# Mutations in an antibody Fv directed at Campylobacter lactoferrin binding protein

Target sequence: MKKSLLFVALCAFAGQLAAAEMPAACEEYKKVSYDFIDSMAKQAQAQGKKDFDVAATKKEFEADYASIKKMSKEEQESTCNQGIAEVKELENMLKMMGSIK

Starting Fv: VH: EVQLVESGGGVVQPGRSLRLSCAASGFAFFFATMHWVRQAPGKGLEWVAVILFNESLKYYADSVKGRFTISRDNSKSTLYLQMNNLRAEDTAVYYCARNVYYDSDDDDDDYYAIAYWGQGTLVTVSS VL: QSVLTQPPSVSAAPGQKVTISCSGSSSLFGSDSLSWYQQLPGTAPKLLIYDVSKRPSGIPDRFSGSKSGTSATLGITGLQTGDEADYYCGTPDSSLNRYVFGGGTKLTVL

Here is the predicted structure of the unmutated complex.
Amino acid sequence: MKKSLLFVALCAFAGQLAAAEMPAACEEYKKVSYDFIDSMAKQAQAQGKKDFDVAATKKEFEADYASIKKMSKEEQESTCNQGIAEVKELENMLKMMGSIK
Amino acid sequence: EVQLVESGGGVVQPGRSLRLSCAASGFAFFFATMHWVRQAPGKGLEWVAVILFNESLKYYADSVKGRFTISRDNSKSTLYLQMNNLRAEDTAVYYCARNVYYDSDDDDDDYYAIAYWGQGTLVTVSS
Amino acid sequence: QSVLTQPPSVSAAPGQKVTISCSGSSSLFGSDSLSWYQQLPGTAPKLLIYDVSKRPSGIPDRFSGSKSGTSATLGITGLQTGDEADYYCGTPDSSLNRYVFGGGTKLTVL
Repeated sequence: MKKSLLFVALCAFAGQLAAAEMPAACEEYKKVSYDFIDSMAKQAQAQGKKDFDVAATKKEFEADYASIKKMSKEEQESTCNQGIAEVKELENMLKMMGSIK
Repeated sequence: EVQLVESGGGVVQPGRSLRLSCAASGFAFFFATMHWVRQAPGKGLEWVAVILFNESLKYYADSVKGRFTISRDNSKSTLYLQMNNLRAEDTAVYYCARNVYYDSDDDDDDYYAIAYWGQGTLVTVSS
Repeated sequence: QSVLTQPPSVSAAPGQKVTISCSGSSSLFGSDSLSWYQQLPGTAPKLLIYDVSKRPSGIPDRFSGSKSGTSATLGITGLQTGDEADYYCGTPDSSLNRYVFGGGTKLTVL
């Protein structure tokens, strides 16, 4: 009897968790996205603006993030890496626009 | 693969309304900056509107301001254009388009371009 | 009037070189965000050049871009009949958070 039955079950759970869980790039995408949303909320508060709803914005992000879960694992990695790059570029652009002296 | 598919075009009388939709797939839609661009028959490209991921950041061409509303539903990966009080000069093919931001070594110098385009949907306003 | 000015048409023979100009105000050319778009007959526009001179993947190096002062130039060498299209310059208007297209240039390959 192979000890690989327990290892196979763990691999099956890990494989099932990997199929249910997003790739590491997507965990990074989610983290970067949440950090950016929080940064925008701090910027809005510092400018006396109260129309930026952090909770609603994160809820909308999660709805879009759920559509990525429907993609193949390969497409998920590519999409999430592209999303990370876009958040960073968008953050740079908004810093320039928010740089009022 | 990025895909943008517009729908909702048609023939309408002046003063009426239409809503255009653009189904997006193959990219992370939430942070995507989205545009509508139109082209009247035999004419050049005219930018119409832009919406950032944050719905409070919307901008319009003067020719449509007050009549057109850009919006998005991130749960459906869908961009919309509500067109009210349509005029003959609104007759055009309407393109859904996605912006891409390009990195610069200079912190003050962000580059972006309208990198992905749908095939367009025709709106004809005539009596 | 268009804030980005392009010639309405240009033409050249197959294998030749052509340039298409795009000029505007200093405020529009204050950044390097100028792009060129190709629209083949009956099709949607596609991005040809971004950041003044950079080519997206799949665009051959016979397409080139440059900028000097308030004028940008699209260069096309080794003209092919398949290059017959309308070409648009475009740039964000940084003062208004808007996007602006030139009037377009029809390239005819004779």

The site on lactoferrin binding protein was largely helical, with a hydrophobic patch (Phe36, Ile37, Met40, Phe61, Val87, Leu90) and several acidic residues (Glu60, Asp64, Glu86, Glu89). Heavy-chain Phe30, Phe31 and Phe53 initially covered the patch. All structures and binding effects described here were predicted rather than measured.

Numbering is sequential along each chain. Each mutant was built from, and compared with, the best design up to that point, called the reference.

## Heavy-chain Leu27, Leu29 and Asp30

This CDR-H1 mutant had leucine in place of Phe27 and Phe29, both marginal contacts, and aspartate in place of Phe30, which lay against target Ile37, Glu60, Phe61 and Asp64. The prediction was a far worse binder. No reliable pose emerged, but Asp30 plausibly placed a negative charge beside two target carboxylates.

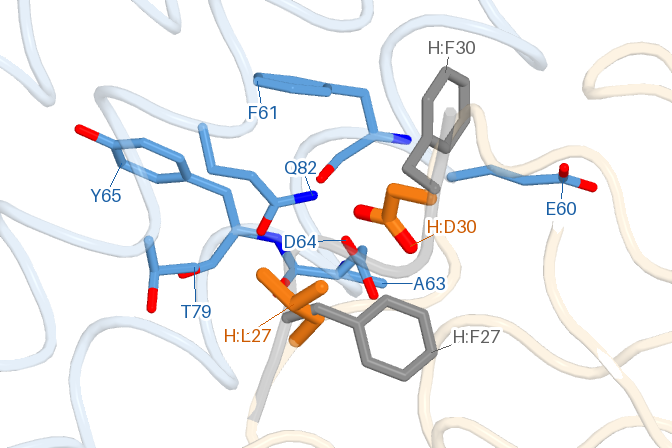
Heavy-chain Asp30 and Leu27 overlaid on the reference pose near target Glu60, Phe61, Asp64 and Gln82, with old side chains gray, new ones orange and target residues blue. Throughout, dashed lines are the polar contacts of just the one model drawn; a bond that most other predictions lack is treated as absent in the text.

## Heavy-chain Ala52 and Asp99

Alanine in place of Leu52, which grazed target Met93 and Leu94, accompanied aspartate in place of Asn99, which grazed target Glu86. With these mutations, the Fv was predicted to hold the target less firmly. Ala52 made no stable contact and Asp99 remained near target Glu86, suggesting lost packing, charge repulsion or both.

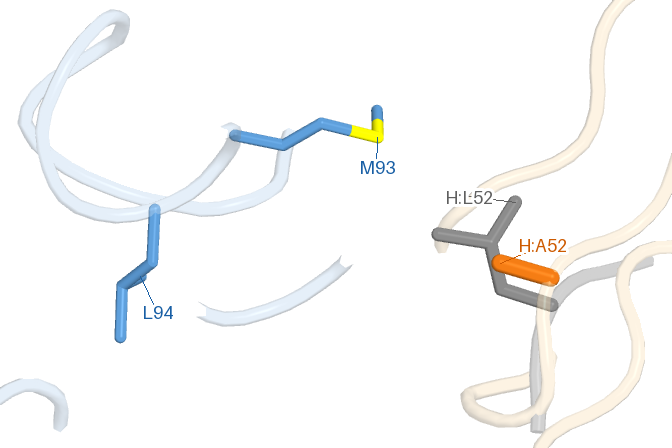
Alanine in place of heavy-chain Leu52, with target Met93 and Leu94.

## Heavy-chain Glu27 and Trp31

Glutamate in place of Phe27, which brushed target Thr79 and Gln82, came with tryptophan in place of Phe31, which sat among target Tyr29, Ser33, Phe36, Phe61 and Val87. Versus the reference, this mutant was predicted to be much the stronger binder, and both mutations were kept.

Trp31 retained those neighbours, added target Ile37 and Leu90, and hydrogen-bonded to target Ser33. The larger indole, with its NH donor, probably suited this partly polar pocket. Glu27 may also have contributed, hydrogen-bonding to target Ser78 and resting on Thr79.

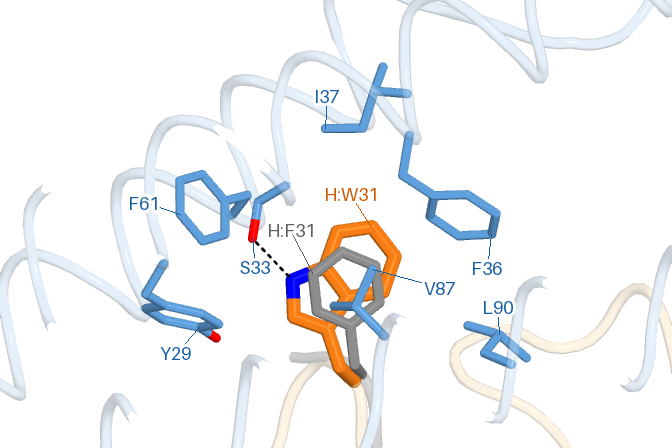
Tryptophan in place of heavy-chain Phe31, with target Tyr29, Ser33, Phe36, Ile37, Phe61, Val87 and Leu90.

## Heavy-chain Val29, Tyr30 and Glu108

The mutations were valine in place of Phe29, tyrosine in place of Phe30 and glutamate in place of Asp108, which had no lasting contact. Both phenylalanines made backbone hydrogen bonds to target Asp64. Judged against the reference, the modelled hold was looser. Tyr30 hydrogen-bonded to target Glu60, apparently too little to offset losing both backbone bonds and contact with target Thr57.

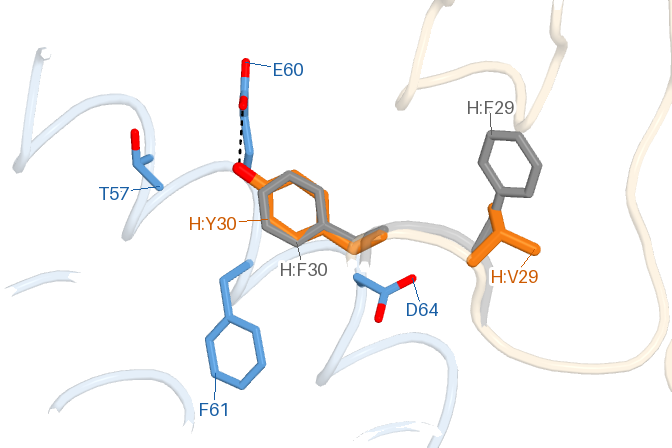
Heavy-chain Tyr30 and Val29, with target Thr57, Glu60, Phe61 and Asp64.

## Heavy-chain Phe100, Tyr109 and Phe111

CDR-H3 received phenylalanine in place of Val100 and Tyr111, and tyrosine in place of Asp109. Val100 had touched target Gln82, Ala85, Glu86 and Glu89, while the other two made little or no contact. By the model's reckoning, this was a stronger binder, and it became the reference.

Phe100 covered target Gln82, Ala85 and Glu86. Tyr109 met target Ala85 and hydrogen-bonded to Glu89, while Phe111 reached target Glu89, Leu90 and Met93. Together, the rings probably buried more of this helix.

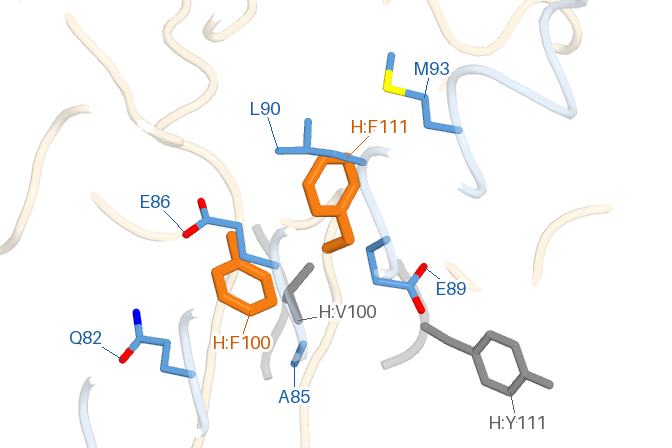
Heavy-chain Phe100 and Phe111, with target Gln82, Ala85, Glu86, Glu89, Leu90 and Met93.

## Heavy-chain Pro28

Proline was put in place of Ala28, which only skimmed target Asp64. The prediction was a better binder, and the mutation was carried forward. Pro28 nestled against target Ile68 and Thr79, although heavy-chain Arg98 lost its salt bridge to target Glu86. The added packing, and perhaps a stiffer loop, likely explained the gain.

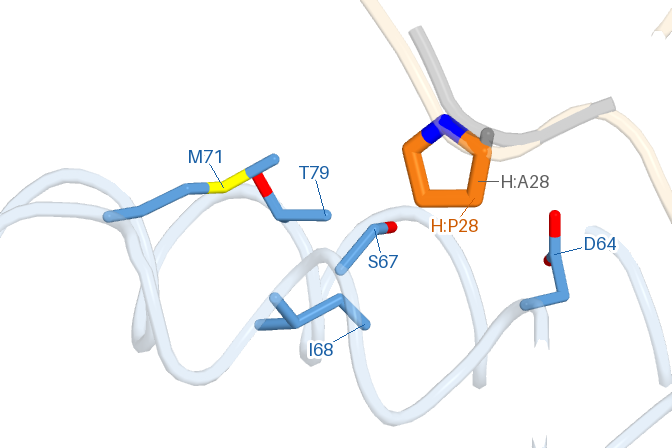
Proline in place of heavy-chain Ala28, with target Asp64, Ile68 and Thr79.

## Heavy-chain Leu98 and Val102

Leucine in place of Arg98, now barely reaching target Glu86, was paired with valine in place of Tyr102, which rested on target Asn81 and Gln82. With this pair, the modelled Fv held the target far less firmly. Neither new residue kept a stable contact, the pose shifted, and heavy-chain Glu27 and Pro28 lost interactions. Either original residue may have helped orient the Fv.

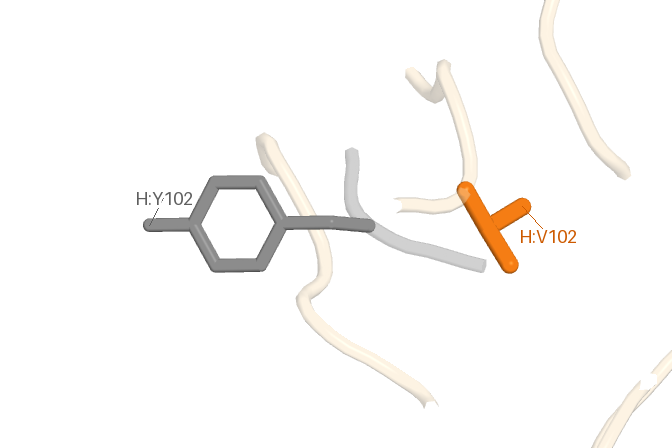
Valine in place of heavy-chain Tyr102, with the reference overlaid on the mutant's pose and no target residue near enough to draw.

## Heavy-chain Met57 and Asp100

This mutant had methionine in place of Leu57, which touched target Leu94, and aspartate in place of Phe100, which covered target Gln82, Ala85 and Glu86. Versus the reference, it was predicted to be much the weaker binder. Met57 preserved its contact, so the likelier cause was Asp100, which traded ring packing for a like charge beside target Glu86.

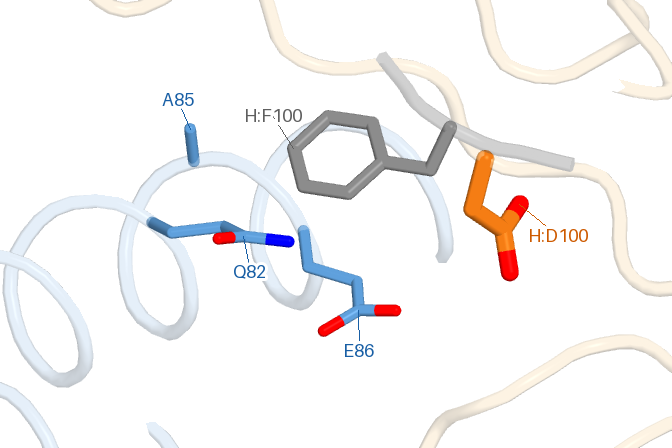
Aspartate in place of heavy-chain Phe100, with target Gln82, Ala85 and Glu86.

## Heavy-chain His30, Leu31 and Trp52

Histidine in place of Phe30 and leucine in place of Trp31 altered two rings against target Phe61. Tryptophan in place of Leu52 altered a contact with target Leu90 and Met93. Judged against the reference, the computed hold was far looser. His30 and Trp52 kept most or all of the earlier contacts, whereas Leu31 retained only target Leu90, suggesting an underfilled pocket.

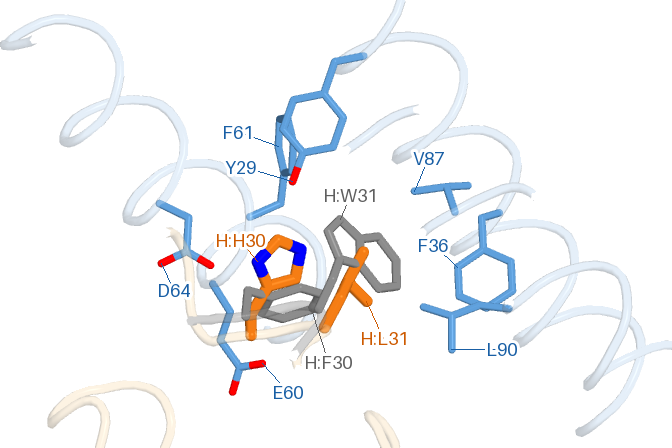
Heavy-chain Leu31 and His30, with target Tyr29, Phe36, Phe61, Asp64 and Leu90.

## Heavy-chain Lys28 and Met112

Lysine in place of Pro28, which touched target Ile68 and Thr79, accompanied methionine in place of Tyr112, which touched target Met93. By the model's reckoning, this was a far weaker binder. Met112 kept its contact and Lys28 formed a salt bridge with target Asp64, but the pose shifted and heavy-chain residues 29 to 31 each lost a hydrogen bond. That disruption probably outweighed the new charge pair.

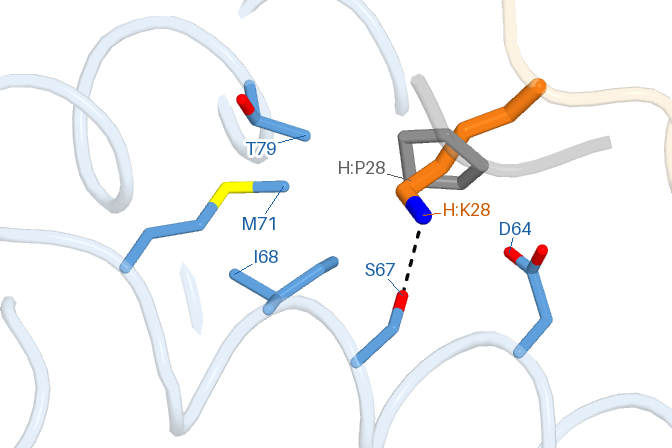
Lysine in place of heavy-chain Pro28, with target Asp64, Ser67, Ile68 and Thr79.

## Heavy-chain Leu109

Leucine was put in place of Tyr109, which lay on target Ala85 and hydrogen-bonded to Glu89. The prediction was a worse binder. Leu109 still touched both but could not form that bond, suggesting that the hydroxyl mattered, although several contacts elsewhere also changed.

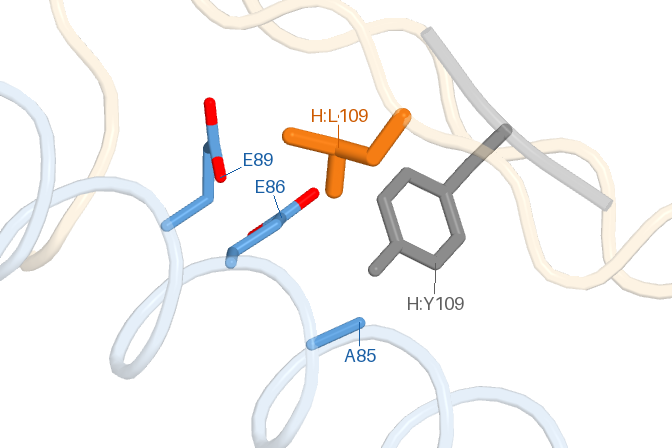
Leucine in place of heavy-chain Tyr109, with target Ala85, Glu86 and Glu89.

## Heavy-chain Leu100

Leucine was put in place of Phe100, which spanned target Gln82, Ala85 and Glu86. With leucine, the Fv was expected to hold the target far less firmly. Leu100 reached only target Glu86, the pose moved, and heavy-chain Pro28 lost its packing. Hydrophobicity alone seemed insufficient without the broad ring.

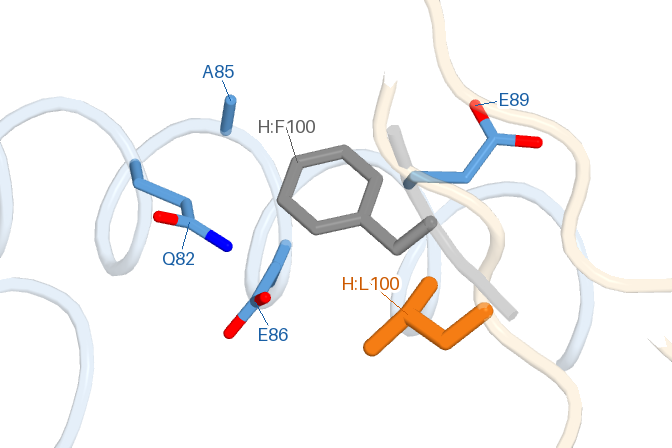
Leucine in place of heavy-chain Phe100, with target Gln82, Ala85, Glu86 and Glu89.

## Heavy-chain Leu27, Tyr29 and Ile30

The mutations were leucine in place of Glu27, tyrosine in place of Phe29 and isoleucine in place of Phe30. Glu27 had hydrogen-bonded to target Gln82, and both phenylalanines made backbone bonds to target Asp64. Versus the reference, this was predicted to be the weaker binder. Only Tyr29 kept its bond, and Ile30 missed target Thr57, pointing to position 27, position 30 or both.

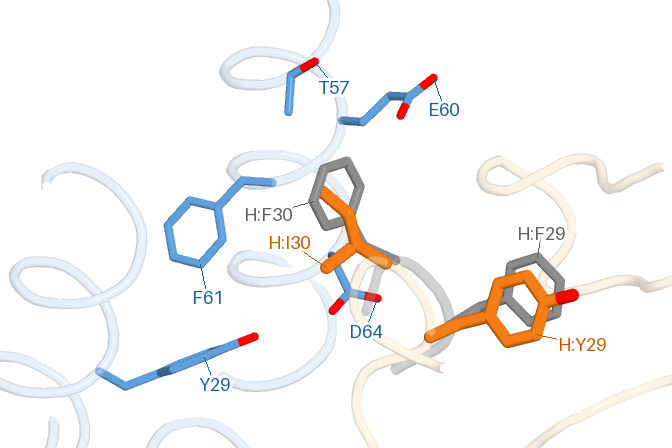
Heavy-chain Ile30 and Tyr29, with target Thr57, Glu60, Phe61 and Asp64.

## Heavy-chain His28, Asn29 and Tyr30

Histidine in place of Pro28, asparagine in place of Phe29 and tyrosine in place of Phe30 altered the stretch contacting target Asp64, Ile68 and Thr79. Judged against the reference, the predicted hold was looser. His28 lay on target Asp64 and Ser67 instead of Ile68 and Thr79, and both backbone bonds to Asp64 disappeared. Either change could have contributed.

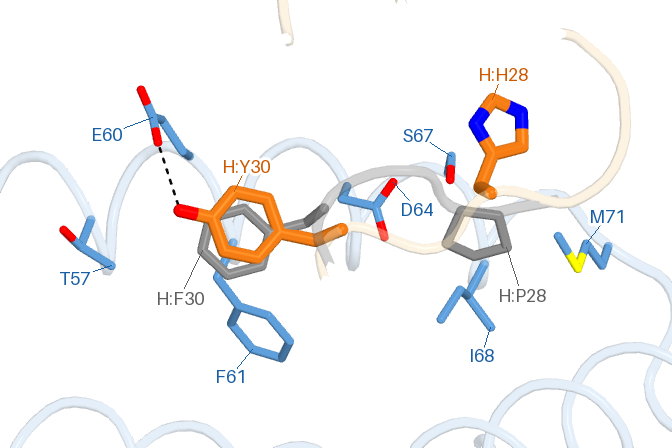
Heavy-chain Tyr30 and His28, with target Glu60, Phe61, Asp64, Ser67 and Ile68.

## Heavy-chain Asp109 and Glu112

Aspartate in place of Tyr109, which contacted target Ala85 and Glu89, came with glutamate in place of Tyr112, which contacted target Met93. By the model's reckoning, this was a weaker binder. Both acids made only glancing contact, so lost packing, perhaps with repulsion from target Glu89, was the likely cause.

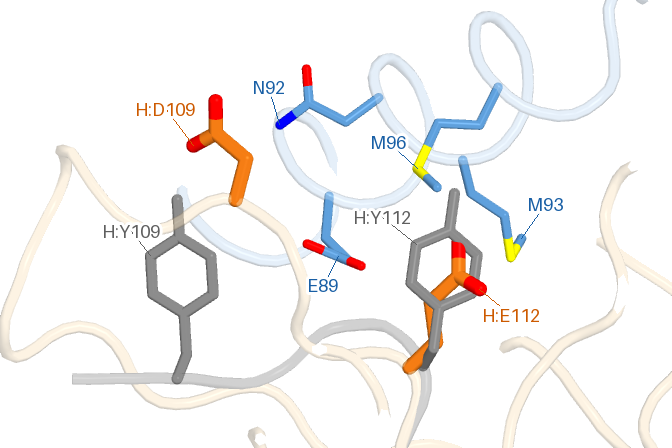
Heavy-chain Asp109 and Glu112 near target Glu89, Asn92, Met93 and Met96, with the reference overlaid on the mutant's pose.

## The resulting design

The best design carried heavy-chain Glu27, Pro28, Trp31, Phe100, Tyr109 and Phe111. It was predicted to bind far better than the starting Fv, through a confidently modelled interface.

Final Fv: VH: EVQLVESGGGVVQPGRSLRLSCAASGEPFFWATMHWVRQAPGKGLEWVAVILFNESLKYYADSVKGRFTISRDNSKSTLYLQMNNLRAEDTAVYYCARNFYYDSDDDDYDFYAIAYWGQGTLVTVSS VL: QSVLTQPPSVSAAPGQKVTISCSGSSSLFGSDSLSWYQQLPGTAPKLLIYDVSKRPSGIPDRFSGSKSGTSATLGITGLQTGDEADYYCGTPDSSLNRYVFGGGTKLTVL

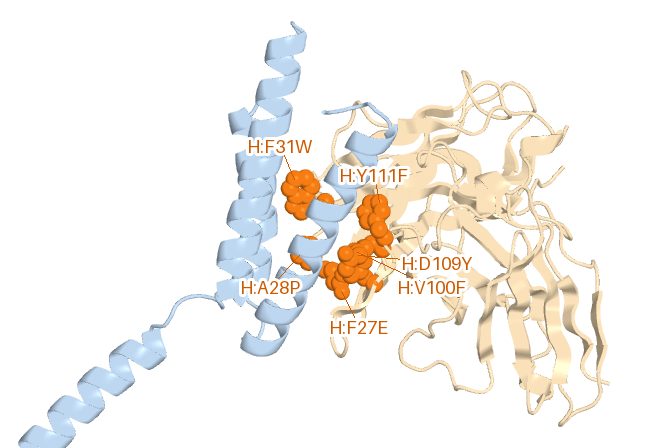
The final complex, with the target pale blue, the Fv pale orange and the mutated side chains as orange spheres.

The predictions favored heavy-chain aromatic rings on two surfaces. In CDR-H1, they favored tryptophan at 31 in the hydrophobic pocket, phenylalanine at 30, proline at 28 against target Ile68 and Thr79, and intact backbone hydrogen bonds to target Asp64. In CDR-H3, they favored Phe100, Tyr102, Tyr109, Phe111 and Tyr112 along the target helix from Asn81 to Met93. Only positions 28, 100 and 109 were tested singly. Heavy-chain Phe53 and light-chain Leu96 and Asn97 added contacts with target methionines but were never varied.

The predictions disfavored aliphatic replacements for the interface rings, and acids at heavy-chain positions 30, 99, 100 or 109, which faced target carboxylates. Several mutants gained a salt bridge yet were predicted to bind more weakly, so even this acidic site appeared to reward close packing and well-placed hydrogen bonds above charge pairing.